User: The target is a TfoX N-terminal domain-containing protein from the Terrabacteria group, possibly a single domain of it, and the binder is a nanobody.

Target sequence: MIGGPTEARFWSVAEPLLADAAVTRSTMMGLPCLRADGRFFASFDRRNTALLVKLPAARVDELVESGAAEPFAPSGRRFREWASIGSGRPDAWPALLREAFAFVAGQGSSGD

Starting nanobody: EVQLVESGGGLVQAGGSLRLSCVASGIDIEDDELAWYRQPPGNERDWVATIIQEYGTYADSVKGRFTVSRDNAKNTLYLQMNSLEPEDTATYYCWDDRHRIWGQGTLVTVSS

The predicted pose of the binder on its target:
Amino acid sequence: MIGGPTEARFWSVAEPLLADAAVTRSTMMGLPCLRADGRFFASFDRRNTALLVKLPAARVDELVESGAAEPFAPSGRRFREWASIGSGRPDAWPALLREAFAFVAGQGSSGD
Amino acid sequence: EVQLVESGGGLVQAGGSLRLSCVASGIDIEDDELAWYRQPPGNERDWVATIIQEYGTYADSVKGRFTVSRDNAKNTLYLQMNSLEPEDTATYYCWDDRHRIWGQGTLVTVSS
Repeated sequence: MIGGPTEARFWSVAEPLLADAAVTRSTMMGLPCLRADGRFFASFDRRNTALLVKLPAARVDELVESGAAEPFAPSGRRFREWASIGSGRPDAWPALLREAFAFVAGQGSSGD
Repeated sequence: EVQLVESGGGLVQAGGSLRLSCVASGIDIEDDELAWYRQPPGNERDWVATIIQEYGTYADSVKGRFTVSRDNAKNTLYLQMNSLEPEDTATYYCWDDRHRIWGQGTLVTVSS
């Protein structure tokens, strides 16, 4: 079970965000994921042992073009706002996870 | 004009079924992340279900009873609700994550 330590790393990196009352654990397509006020922003892809993060489409394109991420397309059709970051770059996971959280938290606009 | 309009709510006995619809106009919802939320009387708005492309995910309280789906040709999001319980009583809202807009809501009342 070589992938087990990598999934544990996902939860370790996610732990500070779970302290936020808006952040909850969930599942999506059988994969562990994180939601902020119900909006998904991160998941762990067991098949590819990769972090999945939700980011603006332009940001995903930037990451893919630079080689920092792969497109996420489990059905052959690309999820425009999701990027896949392999376990060969686990040091990139904390910053990208925080970026994804900020993206969906900013969508949730309070005080209106 | 951009809007989401829910329909299909009503009064139903416990154990019954309802199908909610959310029709989008002024925007194209194809491939959008779409969600259903509900607000029970006197309570906060809770997440119910999300669909991204063809993949649906659900809050624990509705798993196995509710099914989210979409018809891109009709620009419509659906929620099939089976085995309804009094605790499902709420105003149900649809949400388009890409466009950051809410529907107006449709009331579901489940009597025991």

What is the site like?

Model: It spans strands and loops of the target and is rich in positive side chains, including Arg35, Arg39, Lys54, Arg77 and Arg80. Among them lie acidic Glu81 and hydrophobic Met29, Phe79 and Trp82. Numbering runs sequentially along each chain rather than following an antibody scheme. All structures and outcomes here are computed predictions, with no binding measured.

User: What happens on mutating the binder's threonine 57 to serine?

Model: Thr57, in CDR2, hydrogen-bonds to the backbone of target Thr27 and rests against Met28 and Phe40. The variant ranks higher and becomes the running best. Ser57 keeps only the contact with target Phe40. Serine lacks threonine's methyl group, but the contacts do not explain the gain.

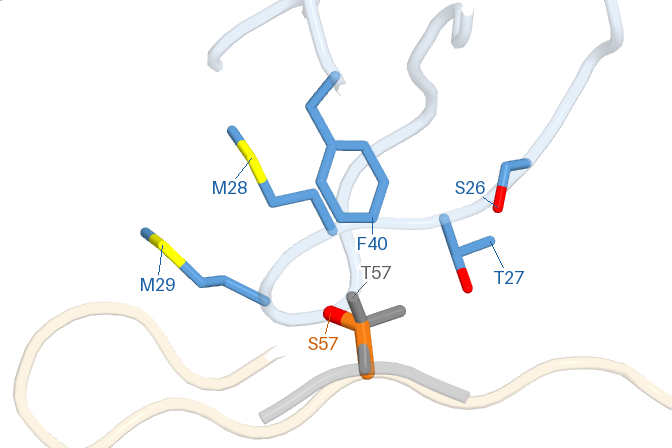
Threonine 57 to serine, with the old side chain gray, the new one orange, and target residues including Thr27, Met28 and Phe40 blue. Each close-up shows one of several predicted models, with close polar atoms joined by dashes; the text follows the consensus of the predictions, so the two can differ.

User: What about arginine 98 to tyrosine?

Model: In CDR3, Arg98 sits close to another positive charge, the target's Arg80. The mutation is expected to help and is carried forward. Tyr98 lies against target Arg80 and Glu81, while Arg80 gains a hydrogen bond with the backbone of binder Asp31 and a salt bridge with binder Asp32. Removing the repulsion probably lets that arginine settle against CDR1.

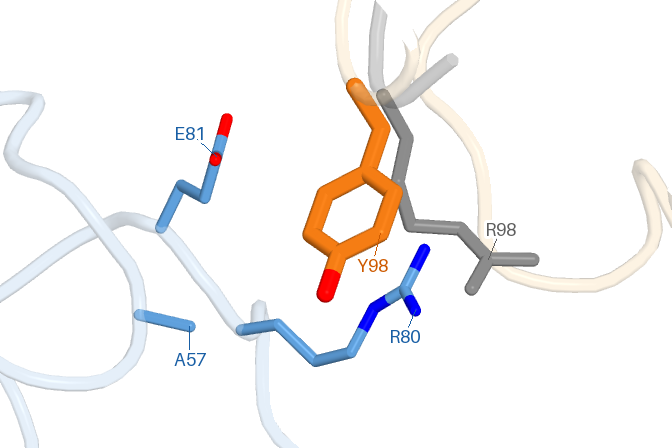
Arginine 98 to tyrosine, beside target Ala57, Arg80 and Glu81.

User: And glutamine 53 to tryptophan?

Model: Gln53, in CDR2, hydrogen-bonds to the target's Ser75 and Arg77 backbone, and fits against Arg77 and Phe79. This variant is a far poorer predicted binder than the running best, so glutamine stays. No reliable placement on the target emerges. A bulky indole probably cannot fit this loop or reproduce the amide's hydrogen bonds.

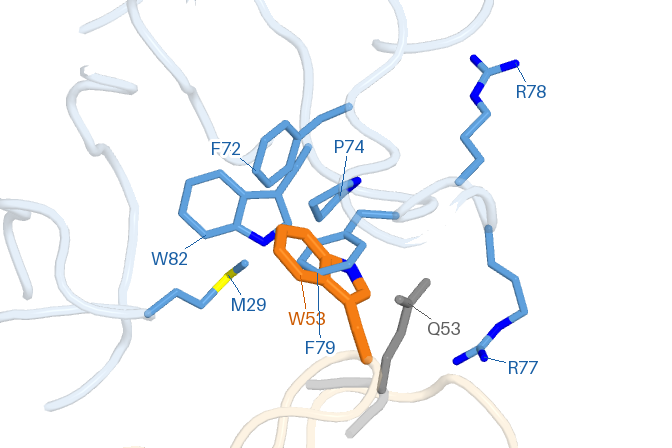
Glutamine 53 to tryptophan, overlaid on the earlier pose near target Pro74, Arg77 and Phe79.

User: How does threonine 50 to aspartate fare?

Model: Thr50, in CDR2, leans on target Phe40. The variant is inferior by the score and is dropped. Asp50 forms a salt bridge with target Arg35, and binder Ile52 reaches target Trp82. However, binder Asp31 loses its backbone bond to target Arg80, and binder Tyr37 shifts from target Gly38 to Asp37. Placing a charge beside an aromatic ring may cost more than the salt bridge returns.

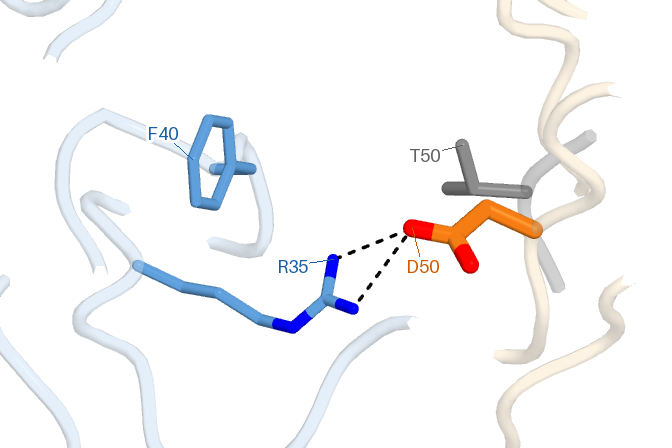
Threonine 50 to aspartate, with target Arg35 and Phe40.

User: What does tyrosine 55 to proline do?

Model: The ring of Tyr55, in CDR2, covers the target's Met29, Pro74, Ser75 and Phe79. The mutation is expected to hurt greatly and is not kept. The modelled complex is too uncertain to yield contacts. Proline removes the aromatic surface and constrains the backbone, and either could be responsible.

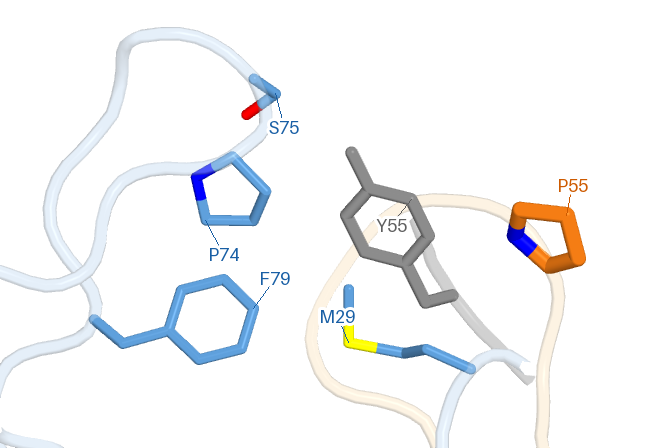
Tyrosine 55 to proline, overlaid on the earlier pose beside target Met29, Pro74, Ser75 and Phe79.

User: What about its neighbour, glycine 56 to alanine?

Model: Gly56 has no consistent contact with the target. The variant ranks about level with the running best, which keeps glycine. Ala56 grazes target Met28, while binder Tyr37 loses its contacts with target Gly38 and binder Arg100 stops resting on target Arg39. There seems to be room for a methyl group, but no net benefit.

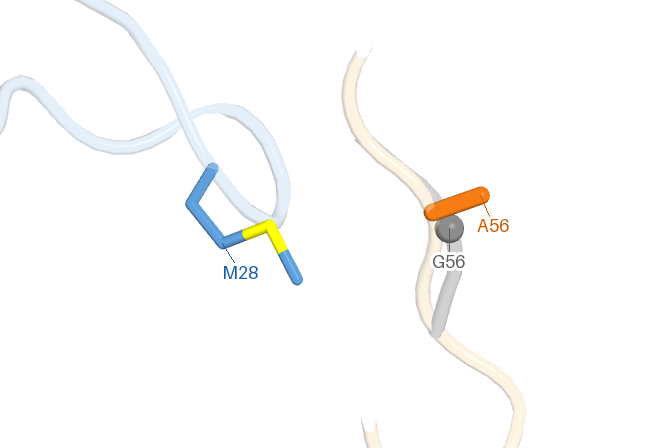
Glycine 56 to alanine, near target Met28.

User: And tyrosine 98 to lysine?

Model: Tyr98 lies along the target's Arg80 and Glu81. The variant ranks far lower, so tyrosine remains. Lys98 finds no stable partner, and target Arg80 loses its bonds to binder Asp31 and Asp32, although binder Gln53 gains a hydrogen bond to target Arg77. With both arginine and lysine trailing tyrosine, positive charge beside Arg80 is the likely problem.

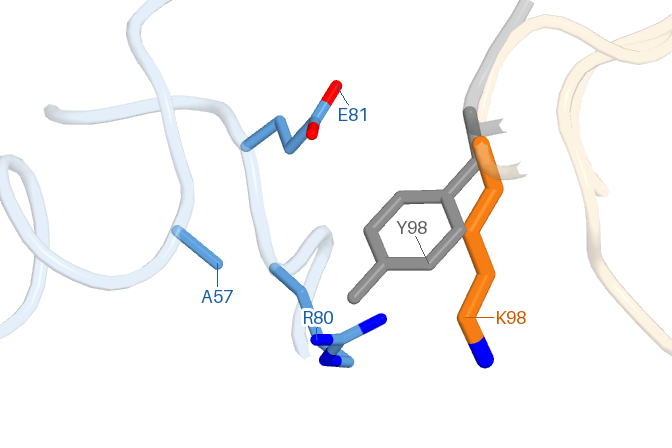
Tyrosine 98 to lysine, with target Ala57, Arg80 and Glu81.

User: How about tyrosine 55 to phenylalanine?

Model: Tyr55 contacts target Met29, Pro74, Ser75 and Phe79. The variant is about equal by the score, and the running best is unchanged. Phe55 touches the same residues, suggesting that the ring does the work and the hydroxyl adds little.

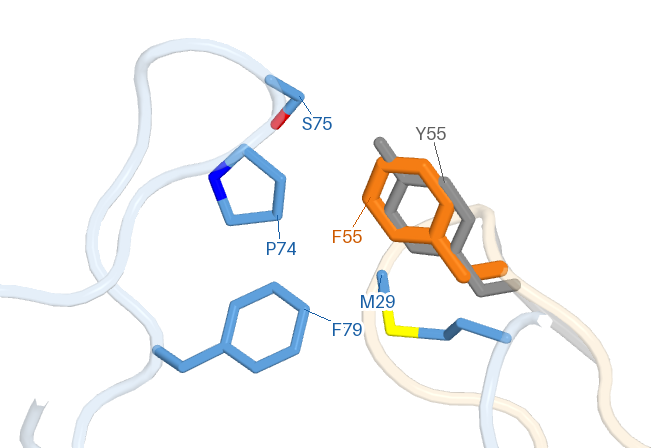
Tyrosine 55 to phenylalanine, among target Met29, Pro74, Ser75 and Phe79.

User: What comes of threonine 50 to leucine?

Model: Thr50 sits against target Phe40. The variant is a poorer predicted binder and is set aside. Leu50 still touches that ring, but binder Ser57 no longer does. The larger side chain may disturb the local fit. Together with the aspartate result, this suggests that a small, uncharged residue suits the position.

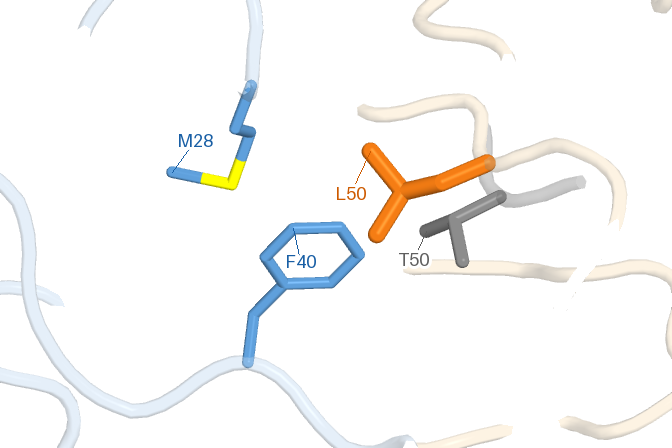
Threonine 50 to leucine, near target Met28 and Phe40.

User: What about isoleucine 29 to phenylalanine?

Model: The binder's Ile29, in CDR1, makes no lasting contact with the target. The mutation is expected to make little difference and is not adopted. Phe29 does not engage the target either. Binder Asp31 loses its backbone hydrogen bond to target Arg80, so that bond alone is probably not decisive.

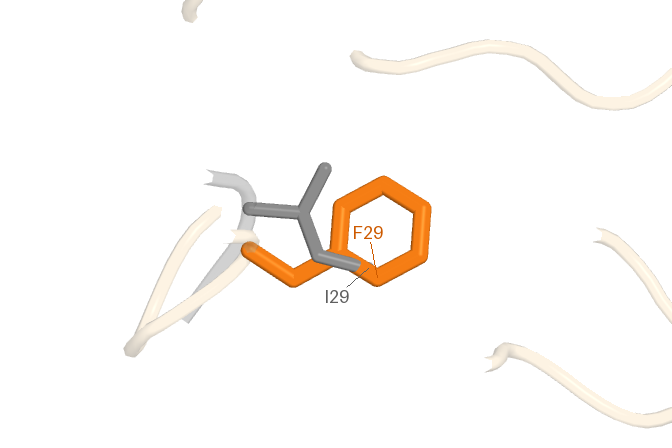
Isoleucine 29 to phenylalanine, with no target residue close enough to draw.

User: And glutamate 30 to lysine?

Model: Glu30, also in CDR1, has no regular partner on the target. The variant is superior by the score and becomes the running best. Lys30 only brushes target Arg77. Elsewhere, binder Ser57 gains a hydrogen bond to target Arg35, binder Tyr37 trades target Gly38 for the Asp37 backbone, and binder Trp47 leaves target Phe40. These shifts may contribute, but the local contact does not explain why a positive charge is favored near an arginine.

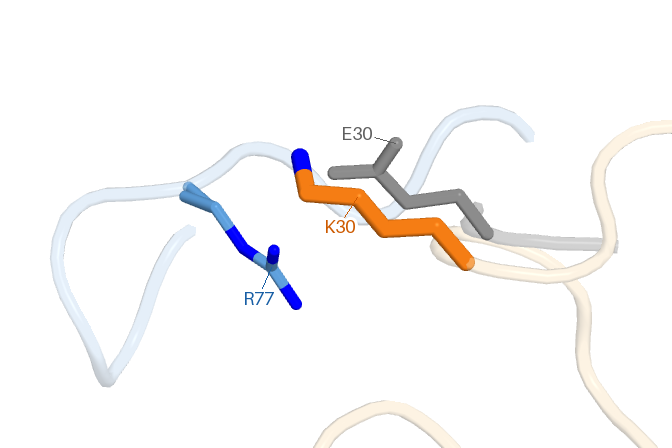
Glutamate 30 to lysine, near target Arg77.

User: What happens with arginine 100 to asparagine?

Model: Arg100, in CDR3, forms a salt bridge with target Glu81 while lying near the like-charged Arg39. The variant ranks far lower, so arginine is retained. Asn100 makes only glancing contact with target Gln107, and binder Trp95 settles against target Arg39. Losing the salt bridge apparently outweighs any relief from repulsion.

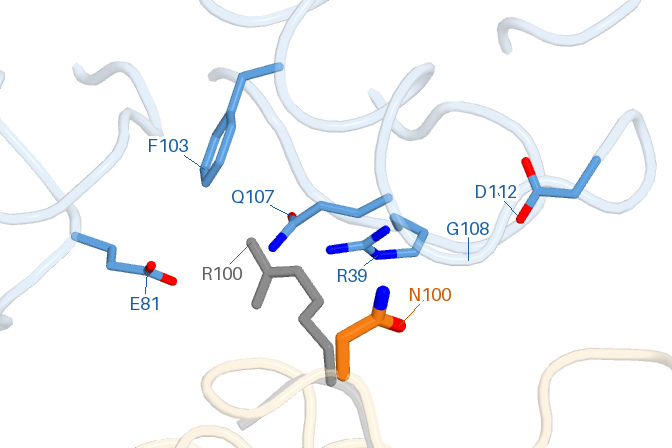
Arginine 100 to asparagine, with target Arg39, Glu81, Phe103 and Gln107.

User: How does tryptophan 95 to leucine fare?

Model: Trp95, in CDR3, just reaches target Arg39. The mutation is expected to hurt and is dropped. Leu95 has no persistent target contact. Among other shifts, binder Tyr37 and Ser57 lose their hydrogen bonds to target Asp37 and Arg35, resting instead on target Gly38 and Phe40. The large ring may support the surrounding interface despite its light direct contact.

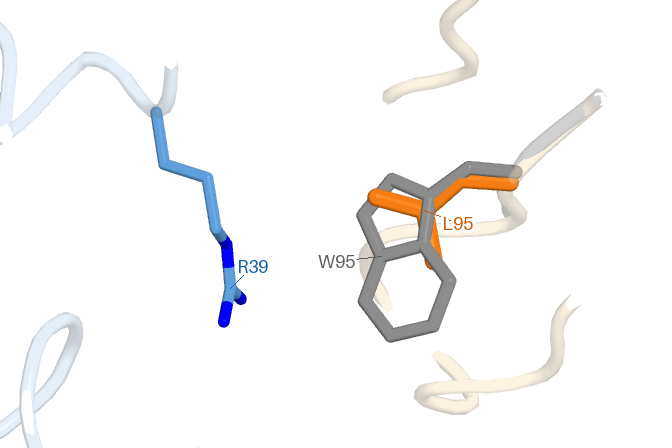
Tryptophan 95 to leucine, beside target Arg39.

User: What about tyrosine 55 to serine?

Model: In the running best, Tyr55 rests on target Met29 and Phe79. The variant is far inferior by the score, and tyrosine stays. The prediction cannot place this nanobody with confidence. Since serine and proline both fare badly while phenylalanine is tolerated, loss of the aromatic ring is the likely common cause.

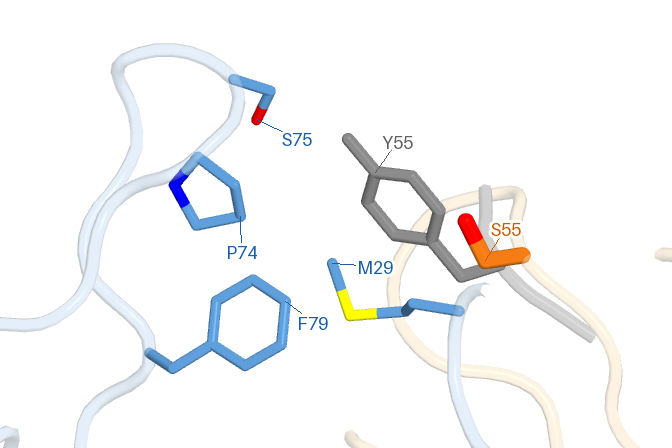
Tyrosine 55 to serine, overlaid on the earlier pose near target Met29, Pro74, Ser75 and Phe79.

User: And aspartate 97 to glutamate?

Model: Asp97, in CDR3, forms salt bridges with the target's Arg39 and Lys54, close to its negative Glu81. The variant is a much poorer predicted binder and is not kept. It has no dependable modelled arrangement on the target. The charge is unchanged, so reach probably matters: an extra methylene could misalign the salt bridges or push the carboxylate toward Glu81.

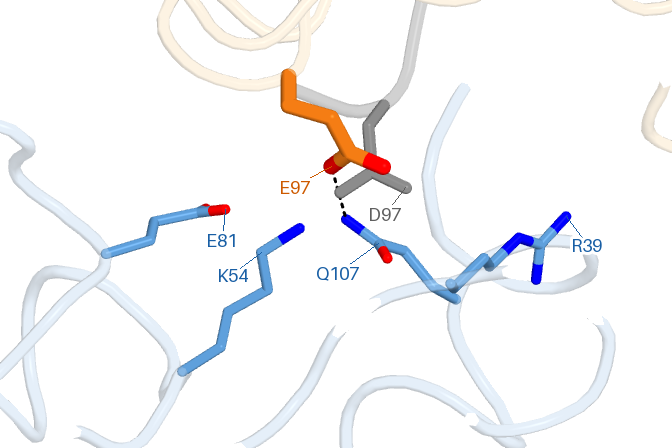
Aspartate 97 to glutamate, with target Arg39, Lys54, Glu81 and Gln107.

User: What does arginine 100 to tryptophan do?

Model: Arg100 pairs with target Glu81 and sits near target Arg39. The mutation is expected to hurt severely, leaving the running best as it is. The pose is too uncertain to assign new contacts. As with asparagine, the missing positive charge is a plausible cause, and the ring's bulk may add to it.

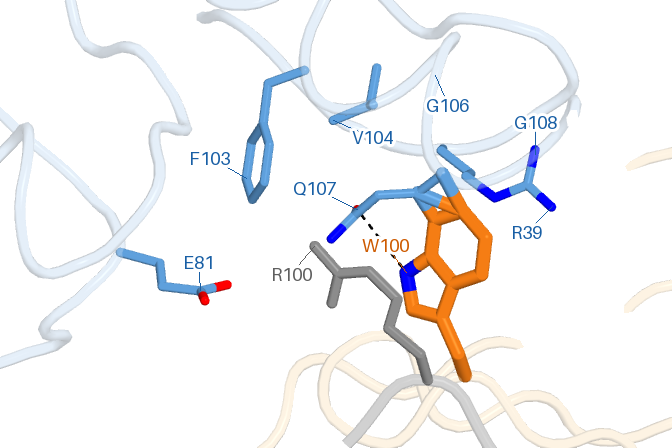
Arginine 100 to tryptophan, near target Arg39, Glu81, Phe103 and Gln107.

User: Which design is best overall?

Model: It combines threonine 57 to serine, arginine 98 to tyrosine and glutamate 30 to lysine. It ranks far higher than the start, and its interface is predicted with confidence.

Final sequence: EVQLVESGGGLVQAGGSLRLSCVASGIDIKDDELAWYRQPPGNERDWVATIIQEYGSYADSVKGRFTVSRDNAKNTLYLQMNSLEPEDTATYYCWDDYHRIWGQGTLVTVSS

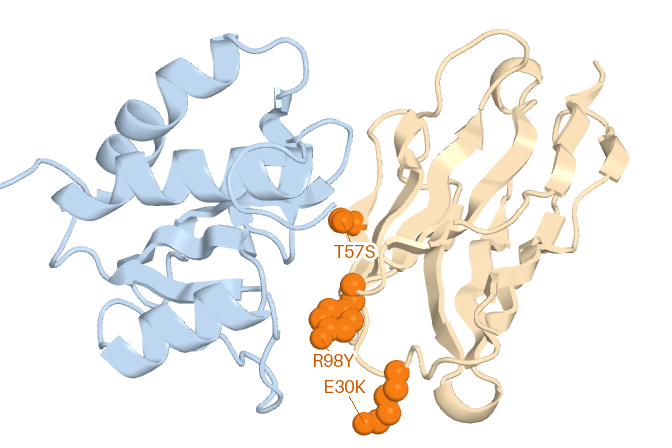
The whole final complex, with the target pale blue, the binder pale orange and the side chains that differ from the start as orange spheres.

User: What does this target want from a binder?

Model: In CDR2, the predictions favor an aromatic ring at position 55 over target Met29 and Phe79, and glutamine at 53 to bond with target Ser75 and the Arg77 backbone. They prefer small, uncharged side chains nearby, threonine at 50 and serine at 57.

In CDR3, they favor aspartate at 97 for target Arg39 and Lys54, tyrosine at 98 against target Arg80, arginine at 100 for target Glu81, and tryptophan at 95. In CDR1, Asp31, Asp32 and Glu33 form modelled salt bridges with target Arg77, Arg80 and Lys54 respectively, though no variant tests them directly. Lysine is preferred to glutamate at binder position 30, for unclear reasons.

The predictions disfavor a binder with positive charge at 98, no ring at 55, tryptophan at 53, aspartate or leucine at 50, leucine at 95, or a neutral replacement at 100. At 97, even glutamate is disfavored, suggesting that this site needs its charges precisely placed as well as matched.